The target is an enamine/imine deaminase from Alphaproteobacteria.

Target sequence: MPIQEIKTEAAPKPNSNYAQAMHVSAGARTLHISGQLGISPEGMLAEGMEAQLEQAWANVLAILKAADMAPTDIVDMRVYLSDRAAVPIARDVRDRVLDGHVAASTLIVCGLANADWLAEIAVTAATDRP

Starting antibody Fv, with heavy (HC) and light (LC) chains each numbered sequentially: VH: EVQLVQSGAEVKKPGSSVKVSCKASGYTLSSKTISWVRQAPGQGLEWMGEINTKYGSTYYAQKFQGRVTITADESTSTAYMELSSLRSEDTAVYYCARITYAEENFHYWGQGTLVTVSS VL: NFMLTQPHSVSESPGKTVTISCTRSSGGIISPFIQWYQQRPGSAPTTVIYRATERLSGVPDRFSGSIDSSSNSASLTISGLKTEDEADYYCQSYDFSVKSVVFGGGTKLTVL

Structure prediction before any mutation:
Amino acid sequence: MPIQEIKTEAAPKPNSNYAQAMHVSAGARTLHISGQLGISPEGMLAEGMEAQLEQAWANVLAILKAADMAPTDIVDMRVYLSDRAAVPIARDVRDRVLDGHVAASTLIVCGLANADWLAEIAVTAATDRP
Amino acid sequence: EVQLVQSGAEVKKPGSSVKVSCKASGYTLSSKTISWVRQAPGQGLEWMGEINTKYGSTYYAQKFQGRVTITADESTSTAYMELSSLRSEDTAVYYCARITYAEENFHYWGQGTLVTVSS
Amino acid sequence: NFMLTQPHSVSESPGKTVTISCTRSSGGIISPFIQWYQQRPGSAPTTVIYRATERLSGVPDRFSGSIDSSSNSASLTISGLKTEDEADYYCQSYDFSVKSVVFGGGTKLTVL
């Protein structure tokens, strides 16, 4: 199986909508998306955590489309939040975008490179489609 | 081709309940969100709620809390909407729909089910 | 909770261009969560634009969607109007604070 979700009872069950692991075989067409901020294509920073999360995901979706890929091709997500209180909304936005699709995920609370940046989302996608 | 096919029109008395079905054909409901939207005669679209079929989670518009129940049966690829304590104001066409931001190709609406509530 | 406001009706002659606005009352409009639906009389709605600017397959290229951040609005533009474009048009977004889909009030387009 070139792209496959891996599950085991020998490791903790995910506590939200993500996968324990995604297996990607050699030869898959792979896309590494740089961390996306809540900044629009016009360079405007969205106001507040929710809006920045929405914009960052919008940027991920646009880049996937430019590469002829879909949100269902996402295999790994790395989510960086400036505030632990934002974890619930970060999960809600992710779940709305992915609509049942799961991928490997790391979510941490950390300082971002600019104090006004509240969220950053980096994505890796892979597909066995030519 | 992919379709969402709904159950037929219903005539109901005030105070009763109605359960409308929405069956996916050519498309599996597994892991997908299905919304229910209604439209009273001459009025706009009004979202009632949704179910994510993978997680079983439901969300309802505040106006319908306590009166609406949305369920799904993955084995038959069918979603259901039940509205209780019907009033004449509930006379409307009820639609099931895929409202999604993830997929280009699966933006389908059911044909609609007319529910008439009359004494 | 936010609302989406659309003009109640618009009209224009065949061959001309019409723009239907959709203004969000609070919070910013963000592109992936804006959609447009067409509903012809007696028919179910159909999706014409998703993620603010993306046409579904089969939708004529004279339909386009846009965002204007300065007015906090989305727009549906239909150029080269045809009589078959006469329909009701709805914008739609999602309110994460209450986990609810939000529709605009709808716009009746008349082609005269």

All structures and binding outcomes here are computed predictions, not measurements.

The first design changes HC lysine 32 to histidine and is level with the starting parent by the score. Either side chain at this CDR-H1 position only grazes target Asp99, so there seems little to gain or lose. The lysine stays.

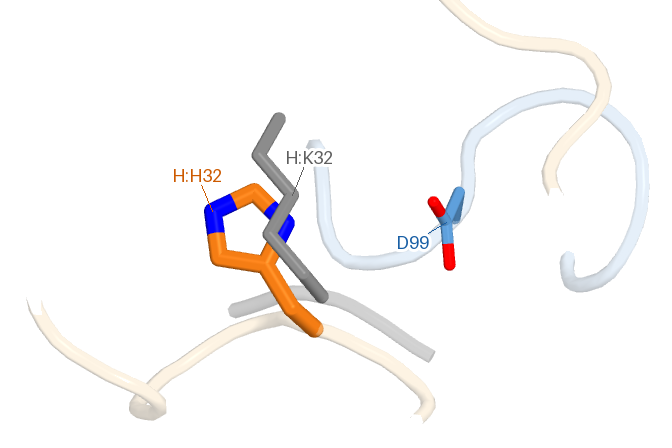
HC lysine 32 to histidine beside target Asp99, with the old side chain gray, the new one orange and the target blue. Each close-up shows one of several predicted models, with close polar atoms joined by dashes; a bond that most other predictions lack is treated as absent in the text.

Changing HC threonine 100 to glutamate is predicted to be harmful. In the parent, this CDR-H3 threonine hydrogen-bonds to target Asp99. The variant cannot be placed reliably, but repulsion between two neighboring carboxylates is a plausible cause. Threonine is kept.

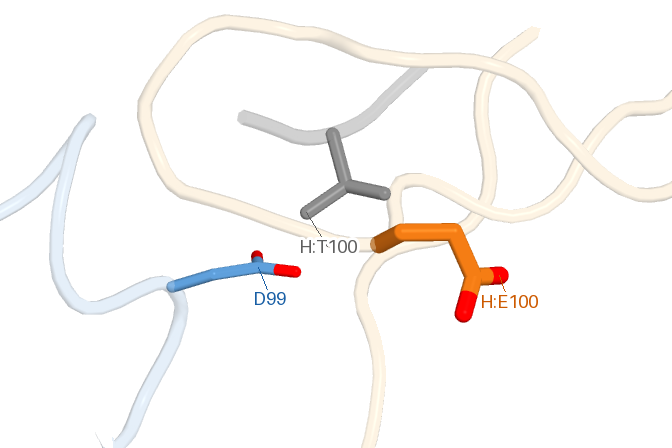
HC threonine 100 to glutamate, overlaid on the parent's pose near target Asp99.

The next design combines LC isoleucine 30 to tyrosine, tyrosine 94 to alanine and lysine 99 to tyrosine. It is far inferior by the score and is dropped. In the parent, LC Ile30 rests against target Glu54, LC Tyr94 packs and hydrogen-bonds with target Arg96, and LC Lys99 forms a salt bridge with target Asp92. Removing a ring and a charge from CDR-L3 could be costly, but the pose is uncertain and no replacement can be singled out.

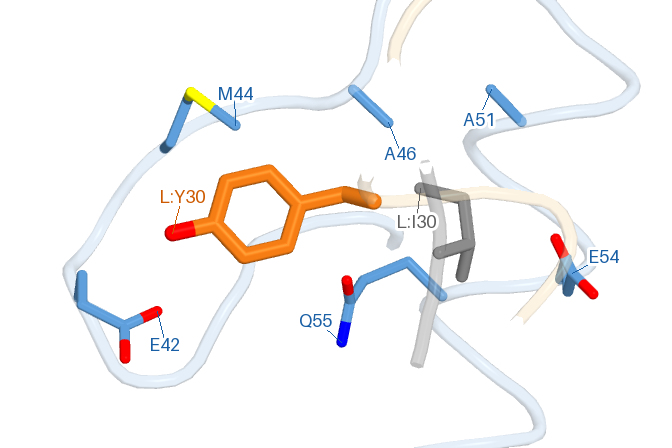
LC isoleucine 30 to tyrosine, with target residues including Ala51, Glu54 and Gln55.

Together, HC glutamate 50 to aspartate, HC lysine 54 to leucine and LC phenylalanine 33 to alanine are predicted to be very harmful. The parent pairs HC Glu50 with target Arg96, sets HC Lys54 against target Gly100, and lays LC Phe33 across target Glu54, Arg96 and Val97. Alanine could not cover that surface, though with simultaneous replacements and no dependable structure, the cause remains open. The parent stands.

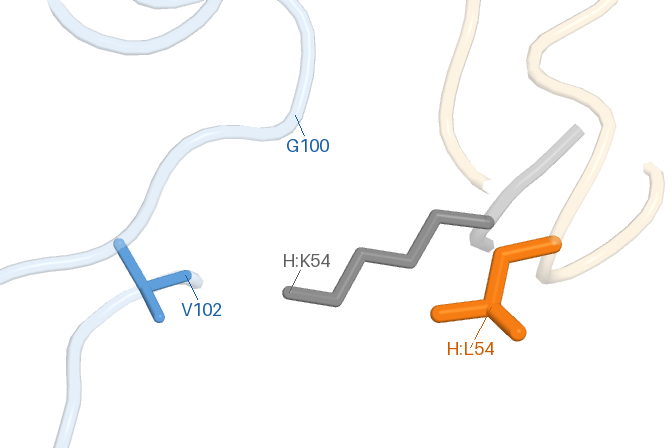
HC lysine 54 to leucine, overlaid on the parent's pose near target Gly100 and Val102.

With LC phenylalanine 96 to tyrosine, the design is far superior by the score and becomes the parent. This CDR-L3 ring still lies against target Glu50, Glu54, Ile89, Asp92, Val93 and Arg96, and its added hydroxyl hydrogen-bonds to that Glu54. Tyrosine seems to suit a site where nonpolar surface borders an acid.

Elsewhere, HC Tyr101 gains a hydrogen bond to target Glu54, while HC Tyr55 reaches target Asp99 and bonds to the His101 backbone. HC Thr100 gives up its bond to target Asp99, and LC Ile30 and Pro32 leave target Glu54 and Ala58, respectively.

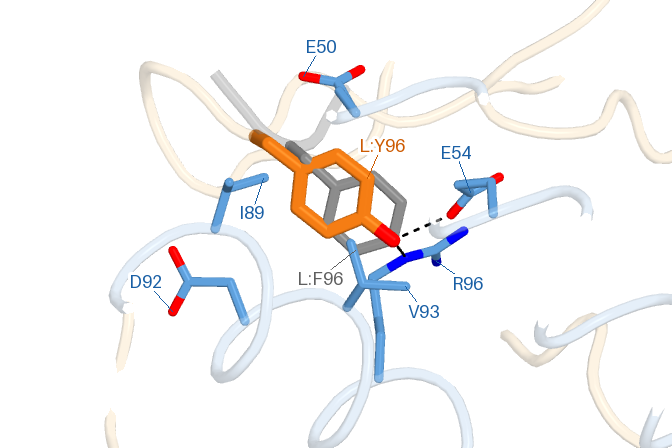
LC phenylalanine 96 to tyrosine among target Glu50, Glu54, Ile89, Asp92, Val93 and Arg96.

A design carrying LC proline 32 to tyrosine, phenylalanine 33 to histidine and tyrosine 96 to phenylalanine is inferior by the score and is set aside. LC Tyr32 extends from target Glu54 to Ala58, Leu61 and Val97, while LC His33 bonds to target Glu54 without its predecessor's packing. LC position 96 and HC Tyr101 both lose their bonds to that glutamate. The missing hydroxyl probably contributes, given its effect alone.

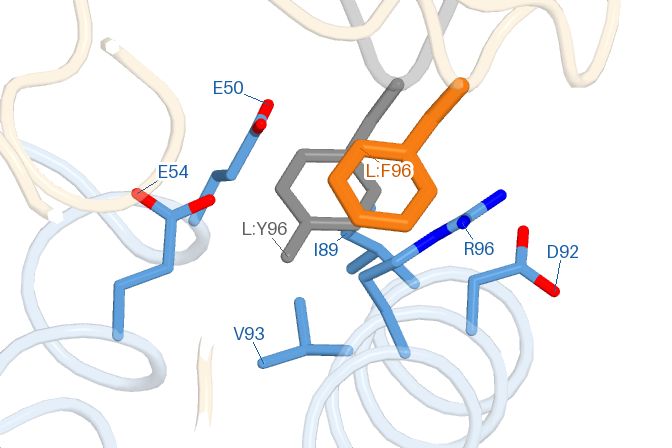
LC tyrosine 96 to phenylalanine, with target Glu54, Val93 and Arg96.

The replacement of HC tyrosine 101 to glutamate is predicted to be very harmful. The tyrosine bonds to target Glu54 and leans on Val97. Glutamate instead brings a negative charge close to that acid, which likely repels it, and neighboring HC Ala102 loses touch with target Leu61. The parent is unchanged.

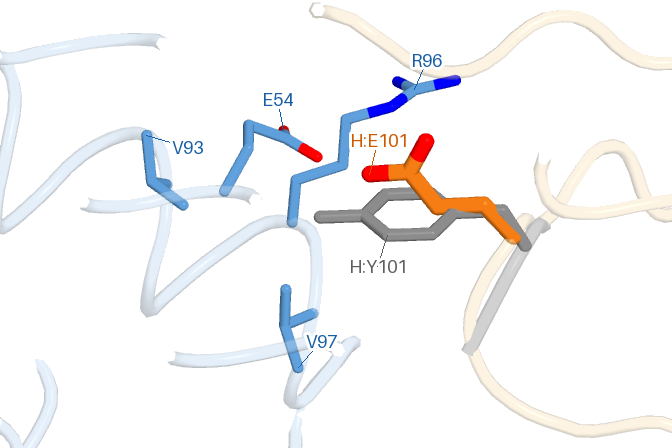
HC tyrosine 101 to glutamate near target Glu54, Val93, Arg96 and Val97.

Combining HC alanine 102 to tryptophan, LC tyrosine 94 to aspartate and LC tyrosine 96 to tryptophan gives a design far inferior by the score. In the parent, HC Ala102 fits against target Leu61 and Val97, LC Tyr94 flanks target Arg96, and LC Tyr96 bonds to target Glu54. The tryptophans may be too bulky, but no trustworthy pose confirms this. None is retained.

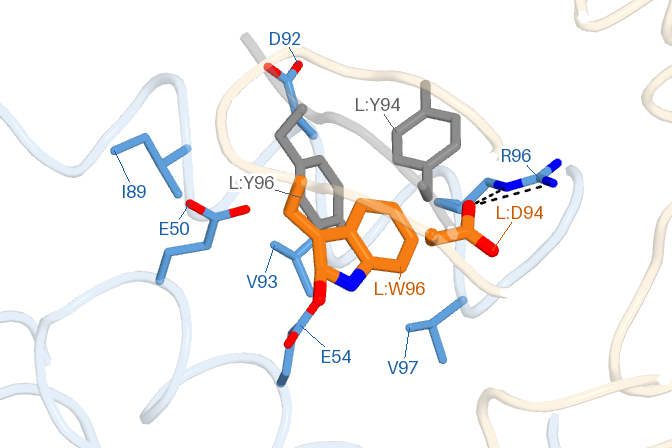
LC tyrosine 96 to tryptophan and tyrosine 94 to aspartate, with target Glu54, Arg96 and Val97.

HC asparagine 52 to serine, LC phenylalanine 33 to asparagine and LC tyrosine 96 to isoleucine are jointly predicted to be very harmful and are discarded. HC Ser52 loses a faint contact with target Asp99 and Gly100. LC Asn33 bonds to target Glu54 but no longer packs there or against Ala58. LC Ile96 gains a backbone bond to target Glu50 yet loses Glu54, Ile89 and Arg96. Reduced aromatic coverage is a likely explanation.

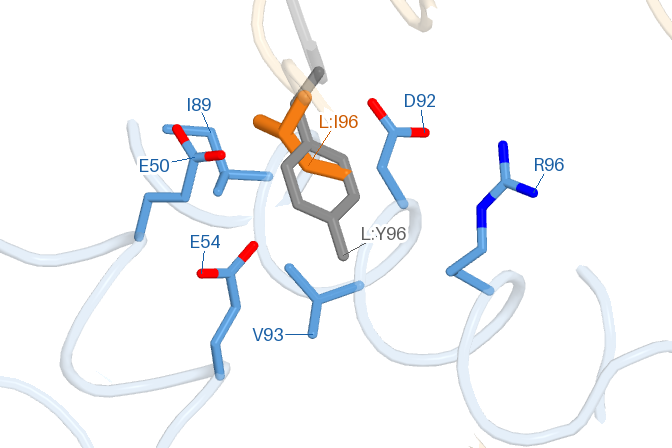
LC tyrosine 96 to isoleucine, with target Glu50, Asp92 and Val93.

In the framework, LC tyrosine 50 to aspartate makes the design far inferior by the score, so tyrosine remains. The ring only brushes target Lys65, and the variant's placement is uncertain. These contacts do not explain so large a drop.

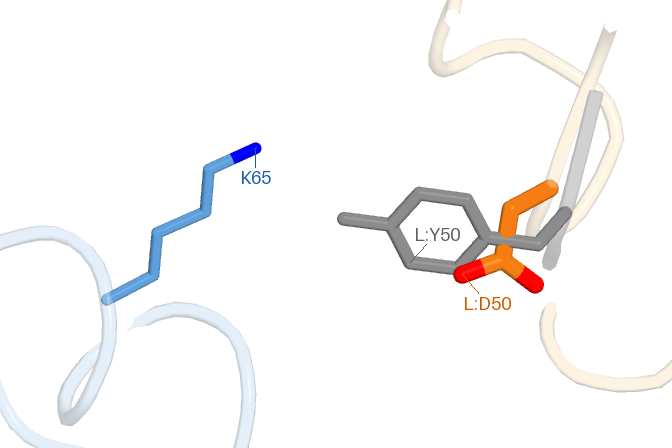
LC tyrosine 50 to aspartate, overlaid on the parent's pose near target Lys65.

Another design joins HC lysine 54 to arginine, HC tyrosine 101 to methionine and LC isoleucine 29 to serine. The set is predicted to be very helpful, and all three enter the parent. HC Arg54 keeps the lysine's salt bridge to target Glu5 and its contact with Gly100. HC Met101 gives up the bond to target Glu54 and lies along Arg96 and Val97, while LC Ser29 just reaches target Glu47, where isoleucine had no stable contact.

CDR-L1 also resettles: LC Pro32 meets target Ala58 and LC Phe33 adds target Trp57 and Leu61, although Phe33 loses its backbone bond and LC Ser31 some packing. A closer hydrophobic fit may underlie the gain, but the credit cannot be divided.

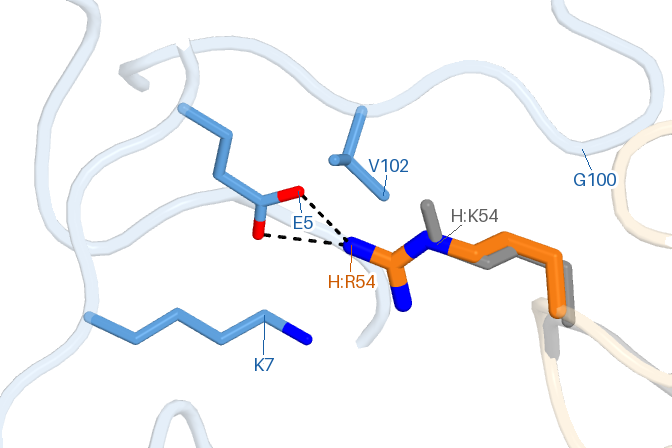
HC lysine 54 to arginine near target Glu5, Lys7, Gly100 and Val102.

With HC lysine 32 to glutamine, LC arginine 51 to tryptophan and LC tyrosine 96 to leucine, the design is far inferior by the score and is not adopted. HC position 32 stays peripheral, and LC position 51 still meets target Leu61. LC Leu96 loses target Ile89, Asp92 and the bond to Glu54, and HC Ala102 leaves target Leu61 and Val97. New polar contacts, including a salt bridge from HC Glu103 to target Lys65, apparently cannot compensate.

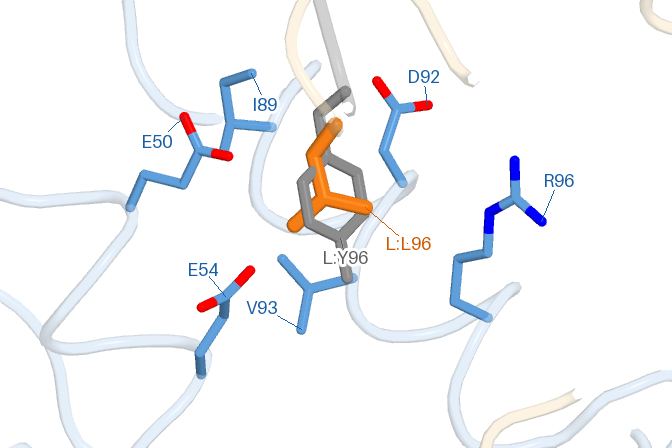
LC tyrosine 96 to leucine, with target Glu54, Ile89 and Asp92.

Changing HC tyrosine 55 to arginine, isoleucine 99 to tyrosine and threonine 100 to lysine is predicted to be harmful, and the parent stays. HC Tyr55 covers target Asn17, Asp95, Asp99, Gly100 and Val102 and bonds to the backbone of Gly100 and His101; arginine keeps only Asn17. The other two positions had little contact to lose, making the missing ring a likely but unproven cause. Bonds to target Glu5, Glu54 and Asp99 also disappear elsewhere.

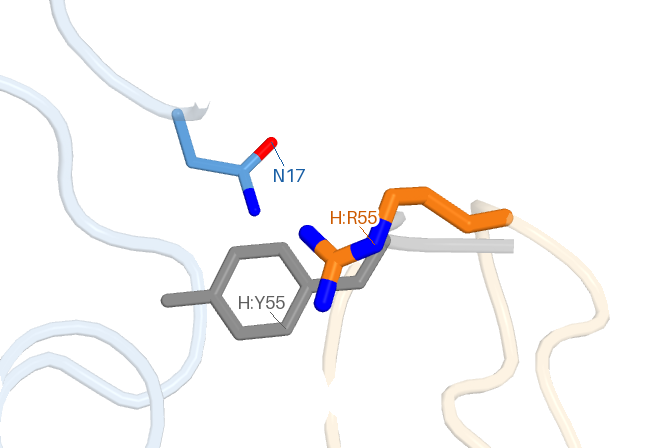
HC tyrosine 55 to arginine near target Asn17, with the parent overlaid on the new pose.

HC glutamate 50 to phenylalanine is predicted to be harmless, without improving on the parent. This CDR-H2 position trades its salt bridge with target Arg96 for packing against the same residue. Aromatic rings can sit favorably against arginine, which may explain the even exchange. Glutamate is kept.

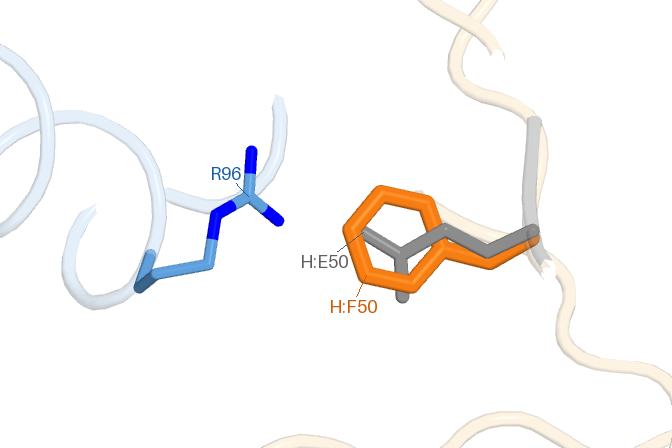
HC glutamate 50 to phenylalanine beside target Arg96.

On its own, HC asparagine 52 to serine leaves the design about equal by the score, and asparagine stays. Its glancing contact with target Asp99 and Gly100 vanishes at no evident cost. This suggests that the earlier drop with this serine came from the accompanying replacements at LC positions 33 and 96.

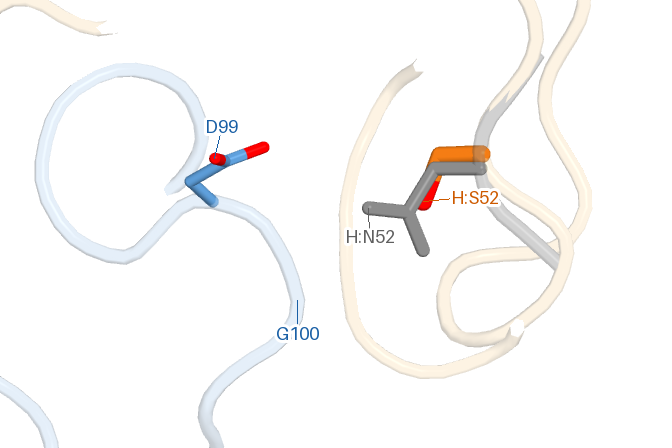
HC asparagine 52 to serine near target Asp99 and Gly100.

Returning HC arginine 54 to lysine is predicted to be harmless, and the parent keeps arginine. Lysine still rests on target Gly100 but here lacks the salt bridge to Glu5. The earlier gain therefore probably owes more to HC Met101, LC Ser29 or both.

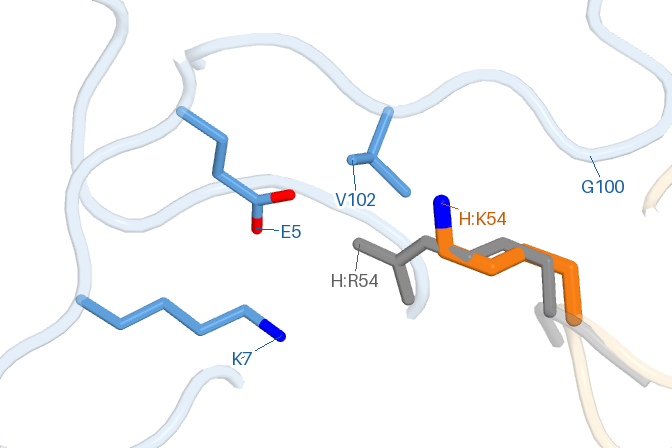
HC arginine 54 to lysine near target Glu5, Lys7, Gly100 and Val102.

The best design overall carries LC Tyr96, LC Ser29, HC Arg54 and HC Met101. It is far superior to the start by the score, and its interface is modelled with confidence.

Its sequence: VH: EVQLVQSGAEVKKPGSSVKVSCKASGYTLSSKTISWVRQAPGQGLEWMGEINTRYGSTYYAQKFQGRVTITADESTSTAYMELSSLRSEDTAVYYCARITMAEENFHYWGQGTLVTVSS VL: NFMLTQPHSVSESPGKTVTISCTRSSGGSISPFIQWYQQRPGSAPTTVIYRATERLSGVPDRFSGSIDSSSNSASLTISGLKTEDEADYYCQSYDYSVKSVVFGGGTKLTVL

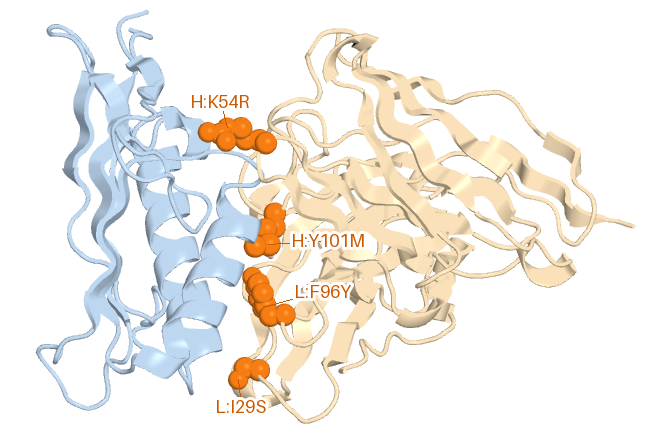
The whole final complex, with the target pale blue, the binder pale orange and side chains that differ from the start as orange spheres.

Against this target, the predictions most clearly favor tyrosine at LC position 96, with its ring against target Ile89, Val93 and Arg96 and its hydroxyl on target Glu54. Combined replacements suggest keeping LC Phe33, HC Met101 and a small HC Ala102 on the nonpolar patch of target Trp57, Leu61 and Val97. They likewise support LC Tyr94 beside target Arg96 and HC Tyr55 on the target loop around Gly100. LC Tyr50, which bonds to target Lys65 in the final model, is strongly preferred to aspartate.

There is latitude for histidine at HC position 32, phenylalanine at 50, serine at 52 and lysine at 54. The predictions disfavor acids at HC positions 100 and 101, which face target Asp99 and Glu54, and designs that exchange the rings at LC positions 33 and 96 for smaller side chains.